The target is a WYL domain-containing protein from Clostridium ljungdahlii, possibly represented here by a single domain. Its site is mostly helical, with an aromatic patch next to polar and acidic side chains.

Target sequence: MESKLGLCTLVIEGKSEALNDLCAHWFLGYHLIERTECRANFLMDEDSIHTYVPHILLQYGKSIKVLEPNSFKDAMAAILRDLMAHYLH

Starting design, an 88-residue minibinder: QSALNEALAKLPELAEKDPEEFEEAVREILREQGFPDVADFDFDDEEEFEELEEEILESEAANDPELIGFLFFLRDYIRRRRRRRRRQ

Predicted complex (target, then binder):
Amino acid sequence: MESKLGLCTLVIEGKSEALNDLCAHWFLGYHLIERTECRANFLMDEDSIHTYVPHILLQYGKSIKVLEPNSFKDAMAAILRDLMAHYLH
Amino acid sequence: QSALNEALAKLPELAEKDPEEFEEAVREILREQGFPDVADFDFDDEEEFEELEEEILESEAANDPELIGFLFFLRDYIRRRRRRRRRQ
């Protein structure tokens, strides 16, 4: 569900244990709108997805996968490229 | 730091159950984190909140992920509060 106020839906698929941690997180848990066994949907401001949420998600590695939005996939990729460059210089 | 994380963990429950206590917790976080001049902002005044956002984002606090998380939580709360009032 899209919002005229810049809200978007963050869709994360992953292992149940990792999703449990995300849904219990103080920031993400507040925005939870739907949880199934292998997916969690969060409704939040698009800016917070790009600026704060990566800080939360990176620790989970391959235990989770961001399905939407595509702009956030690009943000995660950019963060990972920066980290790779840091270690490879 | 650890005090900030403890305060942040309380915000979701307060936002849902006790708006007056939530707002005071927000003001206390602002005072303790070095923003006392904007801590008493009017939650209904968008321009005052925008000034608060600018002050935090232009400071060294913008390098602290937890303070950035706090700012975005507060912004979402204020936007949700505005939507509820318009529907009343």
């Amino acid at each position: 569900m899209e919002s005229k106020l810049g809200l978007c839906t963050l869709v994360i698929e992953g292992k149940s244990e990792a999703l449990n941690d995300l849904c219990a997180h103080w920031f993400l848990g507040y925005h939870l709108i739907e949880r199934t066994e292998c997916r969690a949907n969060f409704l939040m401001d698009e800016d917070s997805i790009h600026t704060y949420v990566p800080h939360i998600l990176l620790q989970y590695g391959k235990s989770i996968k961001v399905l939407e939005p595509n702009s956030f996939k690009d943000a995660m990729a950019a963060i990972l490229r920066d980290l790779m460059a840091h270690y490879l210089h | 730091q650890s005090a900030l994380n403890e305060a942040l963990a309380k915000l979701p429950e307060l936002a849902e159950k006790d708006p007056e206590e939530f707002e005071e917790a927000v003001r206390e976080i602002l005072r303790e984190q070095g923003f006392p001049d904007v801590a008493d902002f009017d939650f209904d005044d968008e321009e005052e909140f925008e000034e608060l956002e600018e002050e935090i984002l232009e400071s060294e606090a913008a390098n602290d992920p937890e303070l950035i998380g706090f700012l975005f939580f507060l912004r979402d709360y204020i936007r949700r509060r505005r939507r509820r009032r318009r529907r009343q």

The binder's first helix initially meets target Trp26 and Tyr30. Its fourth helix also covers target Phe27, His31, Ser48, Thr51, Tyr52 and His55, and pairs arginines with target Asp45 and Asp47. All structures and effects described here are predicted, and none is measured. Every change is made in the binder, on the best design so far.

## Step 1: Pro12

Proline 12, which rests against target Trp26 and Tyr30 from the first helix, is changed to valine. The variant's predicted binding underperforms that of the starting design, which is retained. No reliable bound arrangement emerges. Proline's compact ring, or the backbone shape it imposes, may suit this aromatic surface.

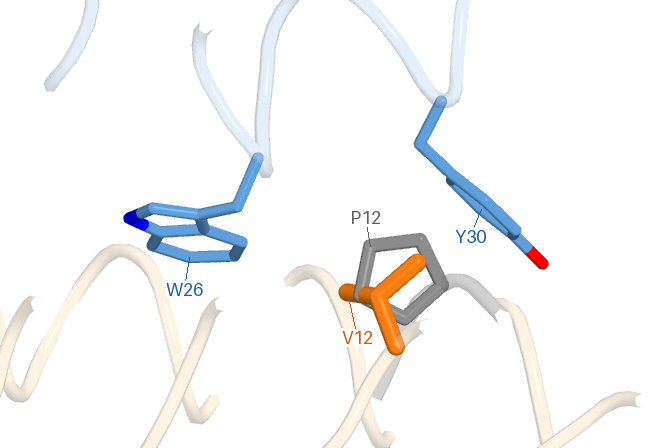
Proline 12 to valine beside target Trp26 and Tyr30, with the old side chain gray, the new one orange and target residues blue. The close-ups each come from a single predicted structure, whose polar contacts are dashed; some don't hold up in repeat predictions, and the text doesn't count them.

## Step 2: Asn5 and Ala9

The first helix receives asparagine 5 to leucine and alanine 9 to asparagine. Asn5 has no consistent target contact, and Ala9 grazes target Trp26. The pair seems to help predicted binding and is carried forward. Both new residues lightly touch Trp26, while binder Glu66 loses its hydrogen bond to target His55. Fuller enclosure of the tryptophan may explain the gain, but neither change can be credited alone.

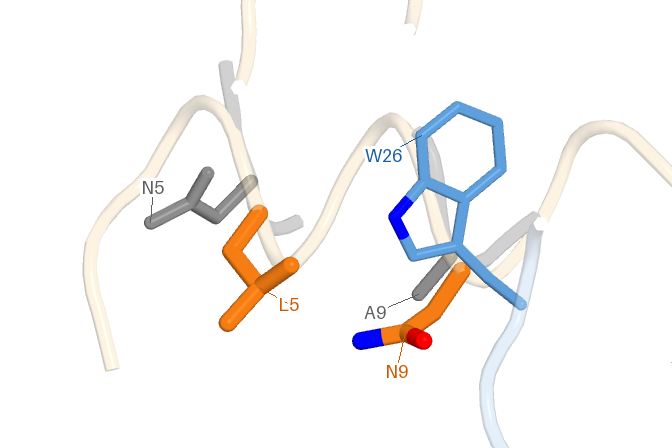
Asparagine 5 to leucine and alanine 9 to asparagine, with target Trp26.

## Step 3: Leu8

Leucine 8, lying against target Trp26 in the first helix, is changed to threonine. The mutant is expected to bind far less avidly than the best design so far, so leucine stays. The binder can no longer be placed with confidence. A shorter, more polar side chain probably covers the indole ring poorly.

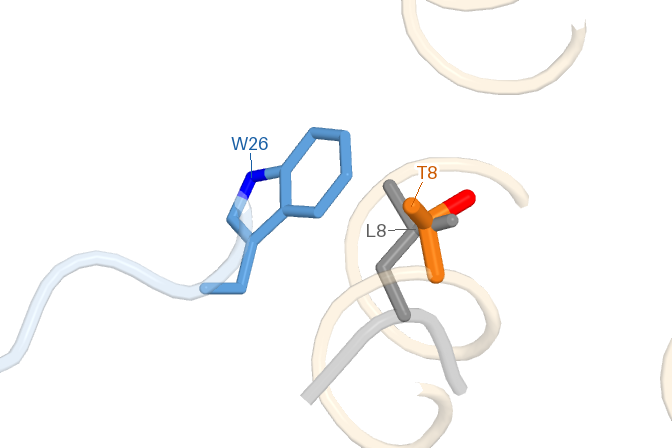
Leucine 8 to threonine, with target Trp26.

## Step 4: Glu16

Glutamate 16, a first-helix residue in contact with target Tyr30, is changed to valine. Predicted binding is preserved in this mutant, which is not adopted. Valine only brushes Tyr30, and binder Asp76 gains contact with target His31. Close packing at position 16 appears dispensable.

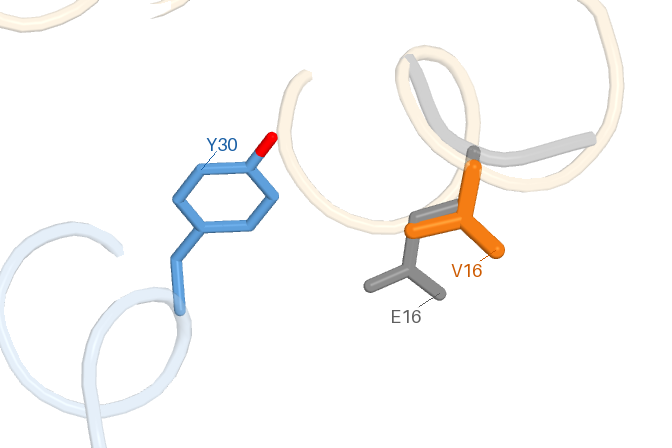
Glutamate 16 to valine, with target Tyr30.

## Step 5: Asp76

Aspartate 76 in the fourth helix is changed to serine. Its carboxylate lies near that of target Asp45. Given this change, the model expects greatly improved binding, and serine is kept.

Ser76 sits against target His31 and hydrogen bonds to it. Binder Arg75 gains packing and a salt bridge with target Asp45, and binder Phe72 reaches target Tyr52. The likely reason is that a small, neutral hydroxyl group removes repulsion between two negative charges while still offering histidine a polar partner.

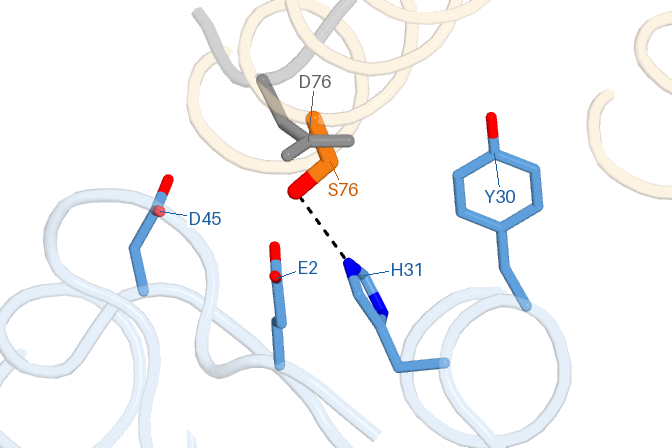
Aspartate 76 to serine, with target Glu2, Tyr30, His31 and Asp45.

## Step 6: Lys17

Lysine 17, in the first helix and without a lasting target contact, is changed to glutamate. Computed binding is essentially unaffected, and lysine remains. Glutamate also finds no partner, which probably explains why the charge reversal is tolerated.

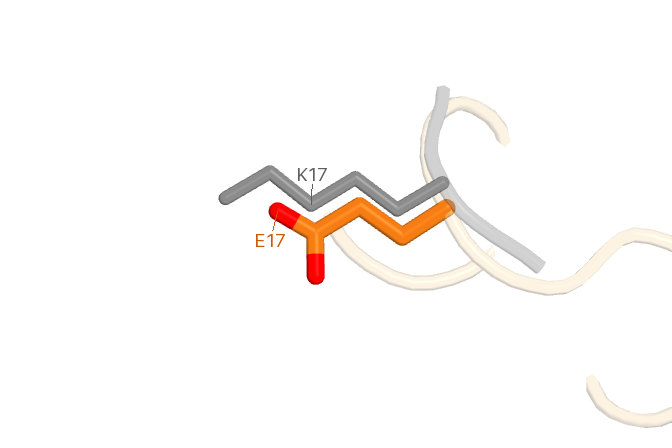
Lysine 17 to glutamate, with no target residue near enough to draw.

## Step 7: Phe73

Phenylalanine 73 in the fourth helix is changed to glutamine. Its ring nestles among target Trp26, Phe27 and Tyr30. The variant's predicted binding underperforms the best design so far by a wide margin, and the change is dropped. No dependable complex is obtained. A flexible polar amide presumably cannot replace the broad nonpolar face that phenylalanine presents to these rings.

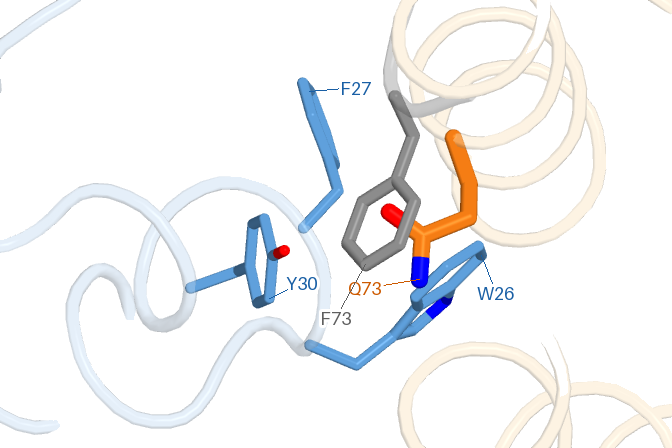
Phenylalanine 73 to glutamine, with target Trp26, Phe27 and Tyr30.

## Step 8: Phe72 and Phe73

Phenylalanine 72 to tyrosine is combined with phenylalanine 73 to glutamine. Phe72 contacts target Phe27, Asp47, Ser48, Thr51 and Tyr52, while Phe73 occupies the aromatic patch. The pair seems to hurt predicted binding severely and is discarded. The binder's placement is again uncertain. Since glutamine alone causes a large loss, little can be inferred about tyrosine.

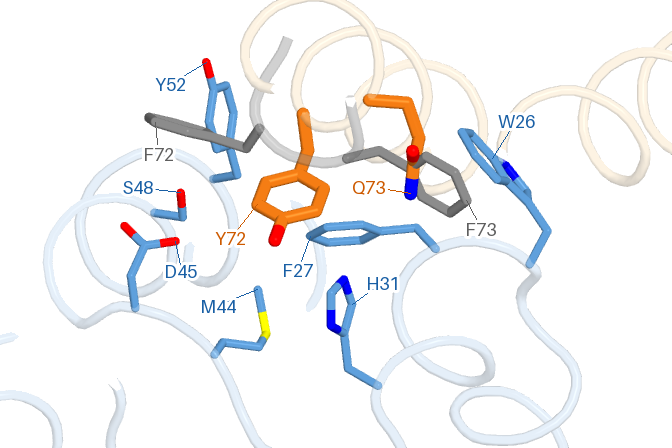
Phenylalanine 72 to tyrosine and phenylalanine 73 to glutamine, with target residues including Trp26, Phe27, Ser48 and Tyr52.

## Step 9: Asp64 and Phe72

Aspartate 64 to asparagine, in a loop with no stable target contact, accompanies phenylalanine 72 to leucine, at the ring spanning target Phe27 and the surface around Thr51. By prediction, the mutant should bind less avidly than the best design so far, and it is set aside.

Leu72 reaches only target Phe27 and Ser48, and binder Arg75 loses its packing and salt bridge with target Asp45. Asn64 remains unengaged, so leucine's reduced coverage is the likelier cause, although this step does not isolate it.

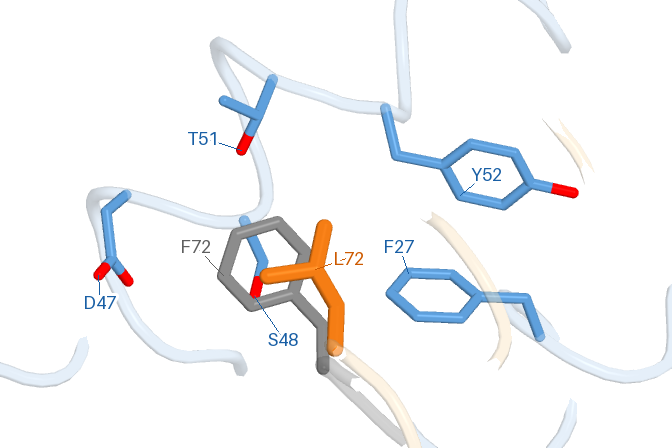
Phenylalanine 72 to leucine, with target Phe27, Asp47, Ser48, Thr51 and Tyr52.

## Step 10: Glu66 and Ile68

The fourth helix receives glutamate 66 to glutamine and isoleucine 68 to methionine. The old residues skim target Trp26 and Thr51, respectively. Modelled binding is preserved, and neither change is retained. Gln66 hydrogen bonds to target Tyr52, and Met68 still only skims Thr51. The new bond may do little more than replace one to water.

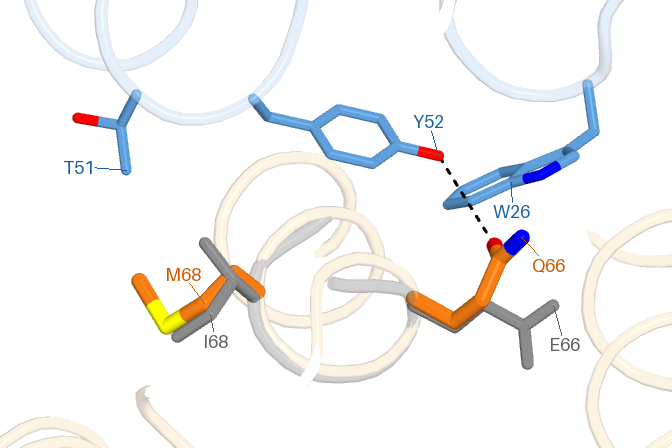
Glutamate 66 to glutamine and isoleucine 68 to methionine, with target Trp26, Thr51 and Tyr52.

## Step 11: Phe72 and Tyr77

Phenylalanine 72 to arginine is paired with tyrosine 77 to phenylalanine in the fourth helix. Phe72 covers target Phe27, Asp47, Ser48, Thr51 and Tyr52, whereas Tyr77 just reaches target Tyr30. Given both changes, the model expects improved binding, and this becomes the best design so far.

Arg72 lies along Phe27 and Ser48 and hydrogen bonds to Thr51, against which binder Ile68 now settles. Phe77 stays marginal, and binder Arg75 loses packing with target Asp45. Arginine's nonpolar stem and polar tip plausibly suit this mixed surface, though Phe77 may also contribute.

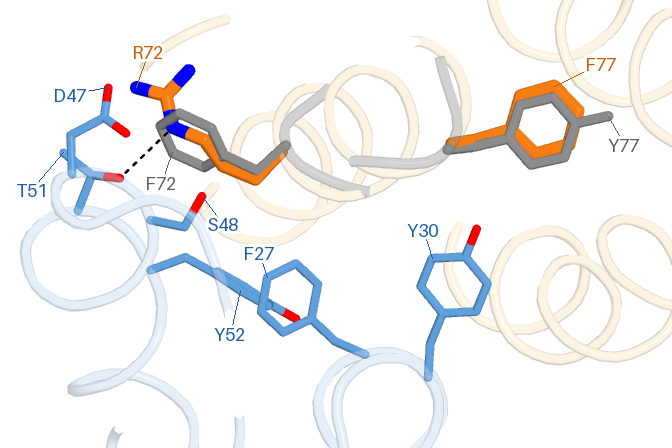
Phenylalanine 72 to arginine and tyrosine 77 to phenylalanine, with target residues including Phe27, Tyr30, Ser48 and Thr51.

## Step 12: Arg72

Arginine 72, which contacts target Phe27, Ser48 and Thr51, is changed to leucine. Predicted binding suffers, so arginine stays. Leucine keeps the Phe27 and Ser48 contacts but cannot hydrogen bond to Thr51. Binder Arg75 loses its salt bridge to target Asp45, and binder Ser76 its contact with target Tyr30. New packing by binder Ala15 on Tyr30 and binder Arg79 on Asp45 apparently fails to compensate.

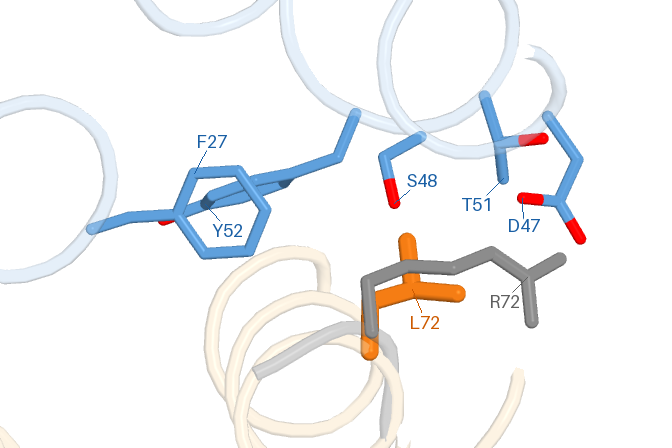
Arginine 72 to leucine, with target Phe27, Asp47, Ser48, Thr51 and Tyr52.

## Step 13: Glu58

Glutamate 58, a third-helix residue with no persistent target contact, is changed to serine. The variant's computed binding parallels that of the best design so far, which stands. Serine is equally uninvolved, consistent with a position outside the interface.

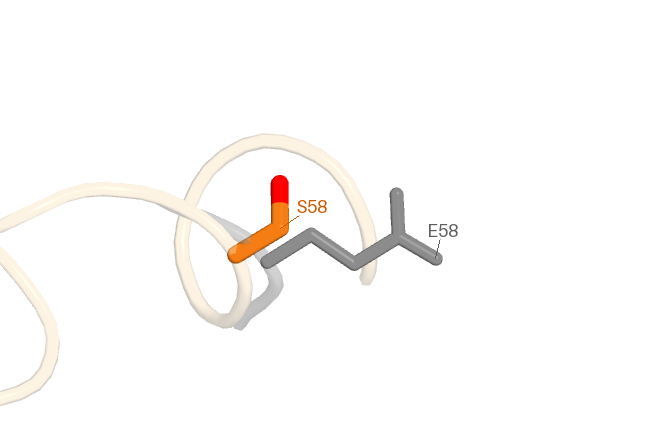
Glutamate 58 to serine, with no target residue close enough to show.

## Step 14: Glu21 and Arg72

Glutamate 21 to alanine joins arginine 72 to leucine. Glu21, in the second helix, has no regular target partner, while Arg72 engages target Phe27, Ser48 and Thr51. The combination seems to hurt predicted binding and is not kept.

Ala21 adds no contact, and both the hydrogen bond to Thr51 and binder Ile68's packing there disappear. Target Tyr30 gains binder Ala15 but loses binder Ser76. Leucine alone could account for the outcome.

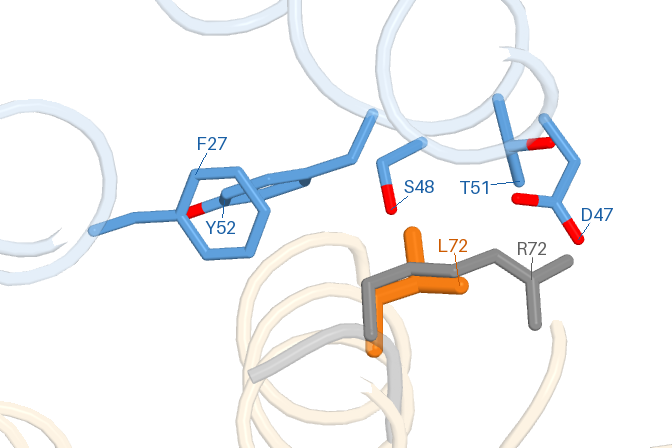
Arginine 72 to leucine, with target residues including Phe27, Ser48 and Thr51.

## Step 15: Pro12 and Arg72

Proline 12 to alanine is made with arginine 72 to leucine. Pro12 rests on target Trp26, and Arg72 meets target Phe27, Ser48 and Thr51. The mutant is predicted to bind much less avidly than the best design so far and is rejected.

Ala12 still contacts Trp26, and Leu72 touches arginine's partners without the hydrogen bond. Binder Ile68 and Ser76 lose packing, while Ala15 and Arg79 gain some. The drop exceeds that for leucine alone, suggesting a role for proline that its contacts do not reveal.

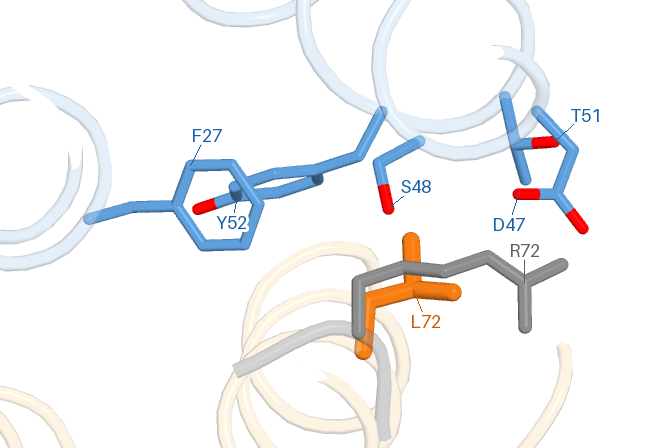
Arginine 72 to leucine, beside target Phe27, Asp47, Ser48, Thr51 and Tyr52.

## Step 16: Glu21 and Phe22

The second helix receives glutamate 21 to alanine and phenylalanine 22 to valine, where neither old residue steadily meets the target. Predicted binding is preserved, and the pair is not carried forward. The smaller side chains also make no lasting contact, so these positions probably matter little to recognition.

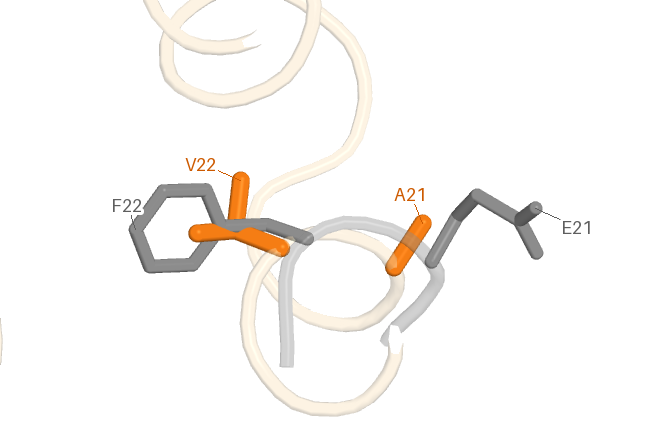
Glutamate 21 to alanine and phenylalanine 22 to valine, with no target residue in drawing range.

## Step 17: Pro12

Proline 12 to valine is now made in the current design, where the proline lies against target Trp26. Given this change, the model expects greatly diminished binding, and proline is retained. Val12 contacts both Trp26 and target Tyr30, while binder Ser76 loses its Tyr30 contact. These shifts hardly explain so large a drop. Together with the alanine result, the outcome suggests that proline's particular geometry matters.

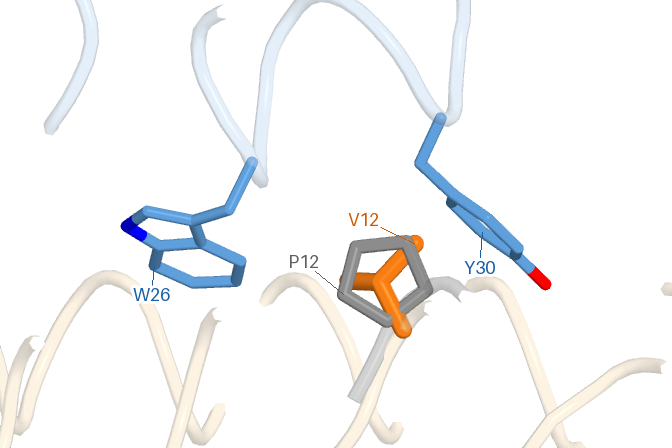
Proline 12 to valine, with target Trp26 and Tyr30.

## Step 18: Glu16 and Arg72

Glutamate 16 to arginine accompanies arginine 72 to leucine. Glu16 now lacks a consistent target contact, and Arg72 engages target Phe27, Ser48 and Thr51. Modelled binding suffers, and neither change is kept.

Binder Arg16 and Ala15 meet target Tyr30, and binder Arg79 gains packing with target Asp45 and a salt bridge to target Asp47. However, the Thr51 hydrogen bond is lost, as are binder Arg75's bridge to Asp45 and binder Ser76's packing against target Tyr30 and His31. The added contacts apparently do not offset the cost of leucine.

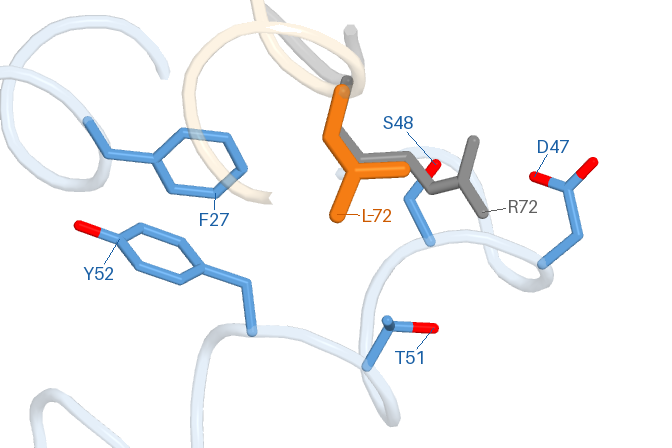
Arginine 72 to leucine, near target Phe27, Asp47, Ser48, Thr51 and Tyr52.

## What the predictions favor

The best design overall comes from step 11. It carries asparagine 5 to leucine, alanine 9 to asparagine, phenylalanine 72 to arginine, aspartate 76 to serine and tyrosine 77 to phenylalanine. It is predicted to bind far better than the starting design, through a confidently modelled interface.

Final sequence: QSALLEALNKLPELAEKDPEEFEEAVREILREQGFPDVADFDFDDEEEFEELEEEILESEAANDPELIGFLRFLRSFIRRRRRRRRRQ

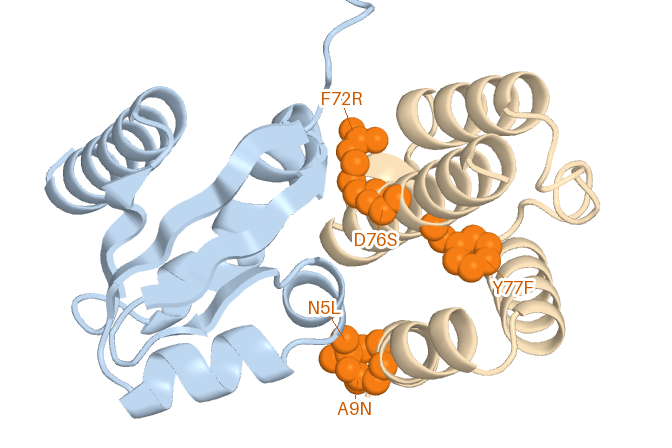
The whole final complex, with the target pale blue, the binder pale orange and side chains that differ from the start as orange spheres.

The predictions favor nonpolar cover for the target's aromatic patch, with binder Leu8 and Pro12 against Trp26 and binder Phe73 among Trp26, Phe27 and Tyr30. Beside target His31, they favor a small, neutral hydrogen-bonding residue at position 76. Position 72 appears to suit a long side chain that both lies along target Phe27 and hydrogen bonds to target Thr51. Binder Arg75 and Arg79 complement the acidic patch of target Asp45 and Asp47, although neither is varied here.

The predictions disfavor polar replacements for Leu8 or Phe73, loss of Pro12, leucine at position 72 and a negative charge at position 76 near target Asp45. Changes away from the interface, at binder positions 17, 21, 22 and 58, offer no predicted gain.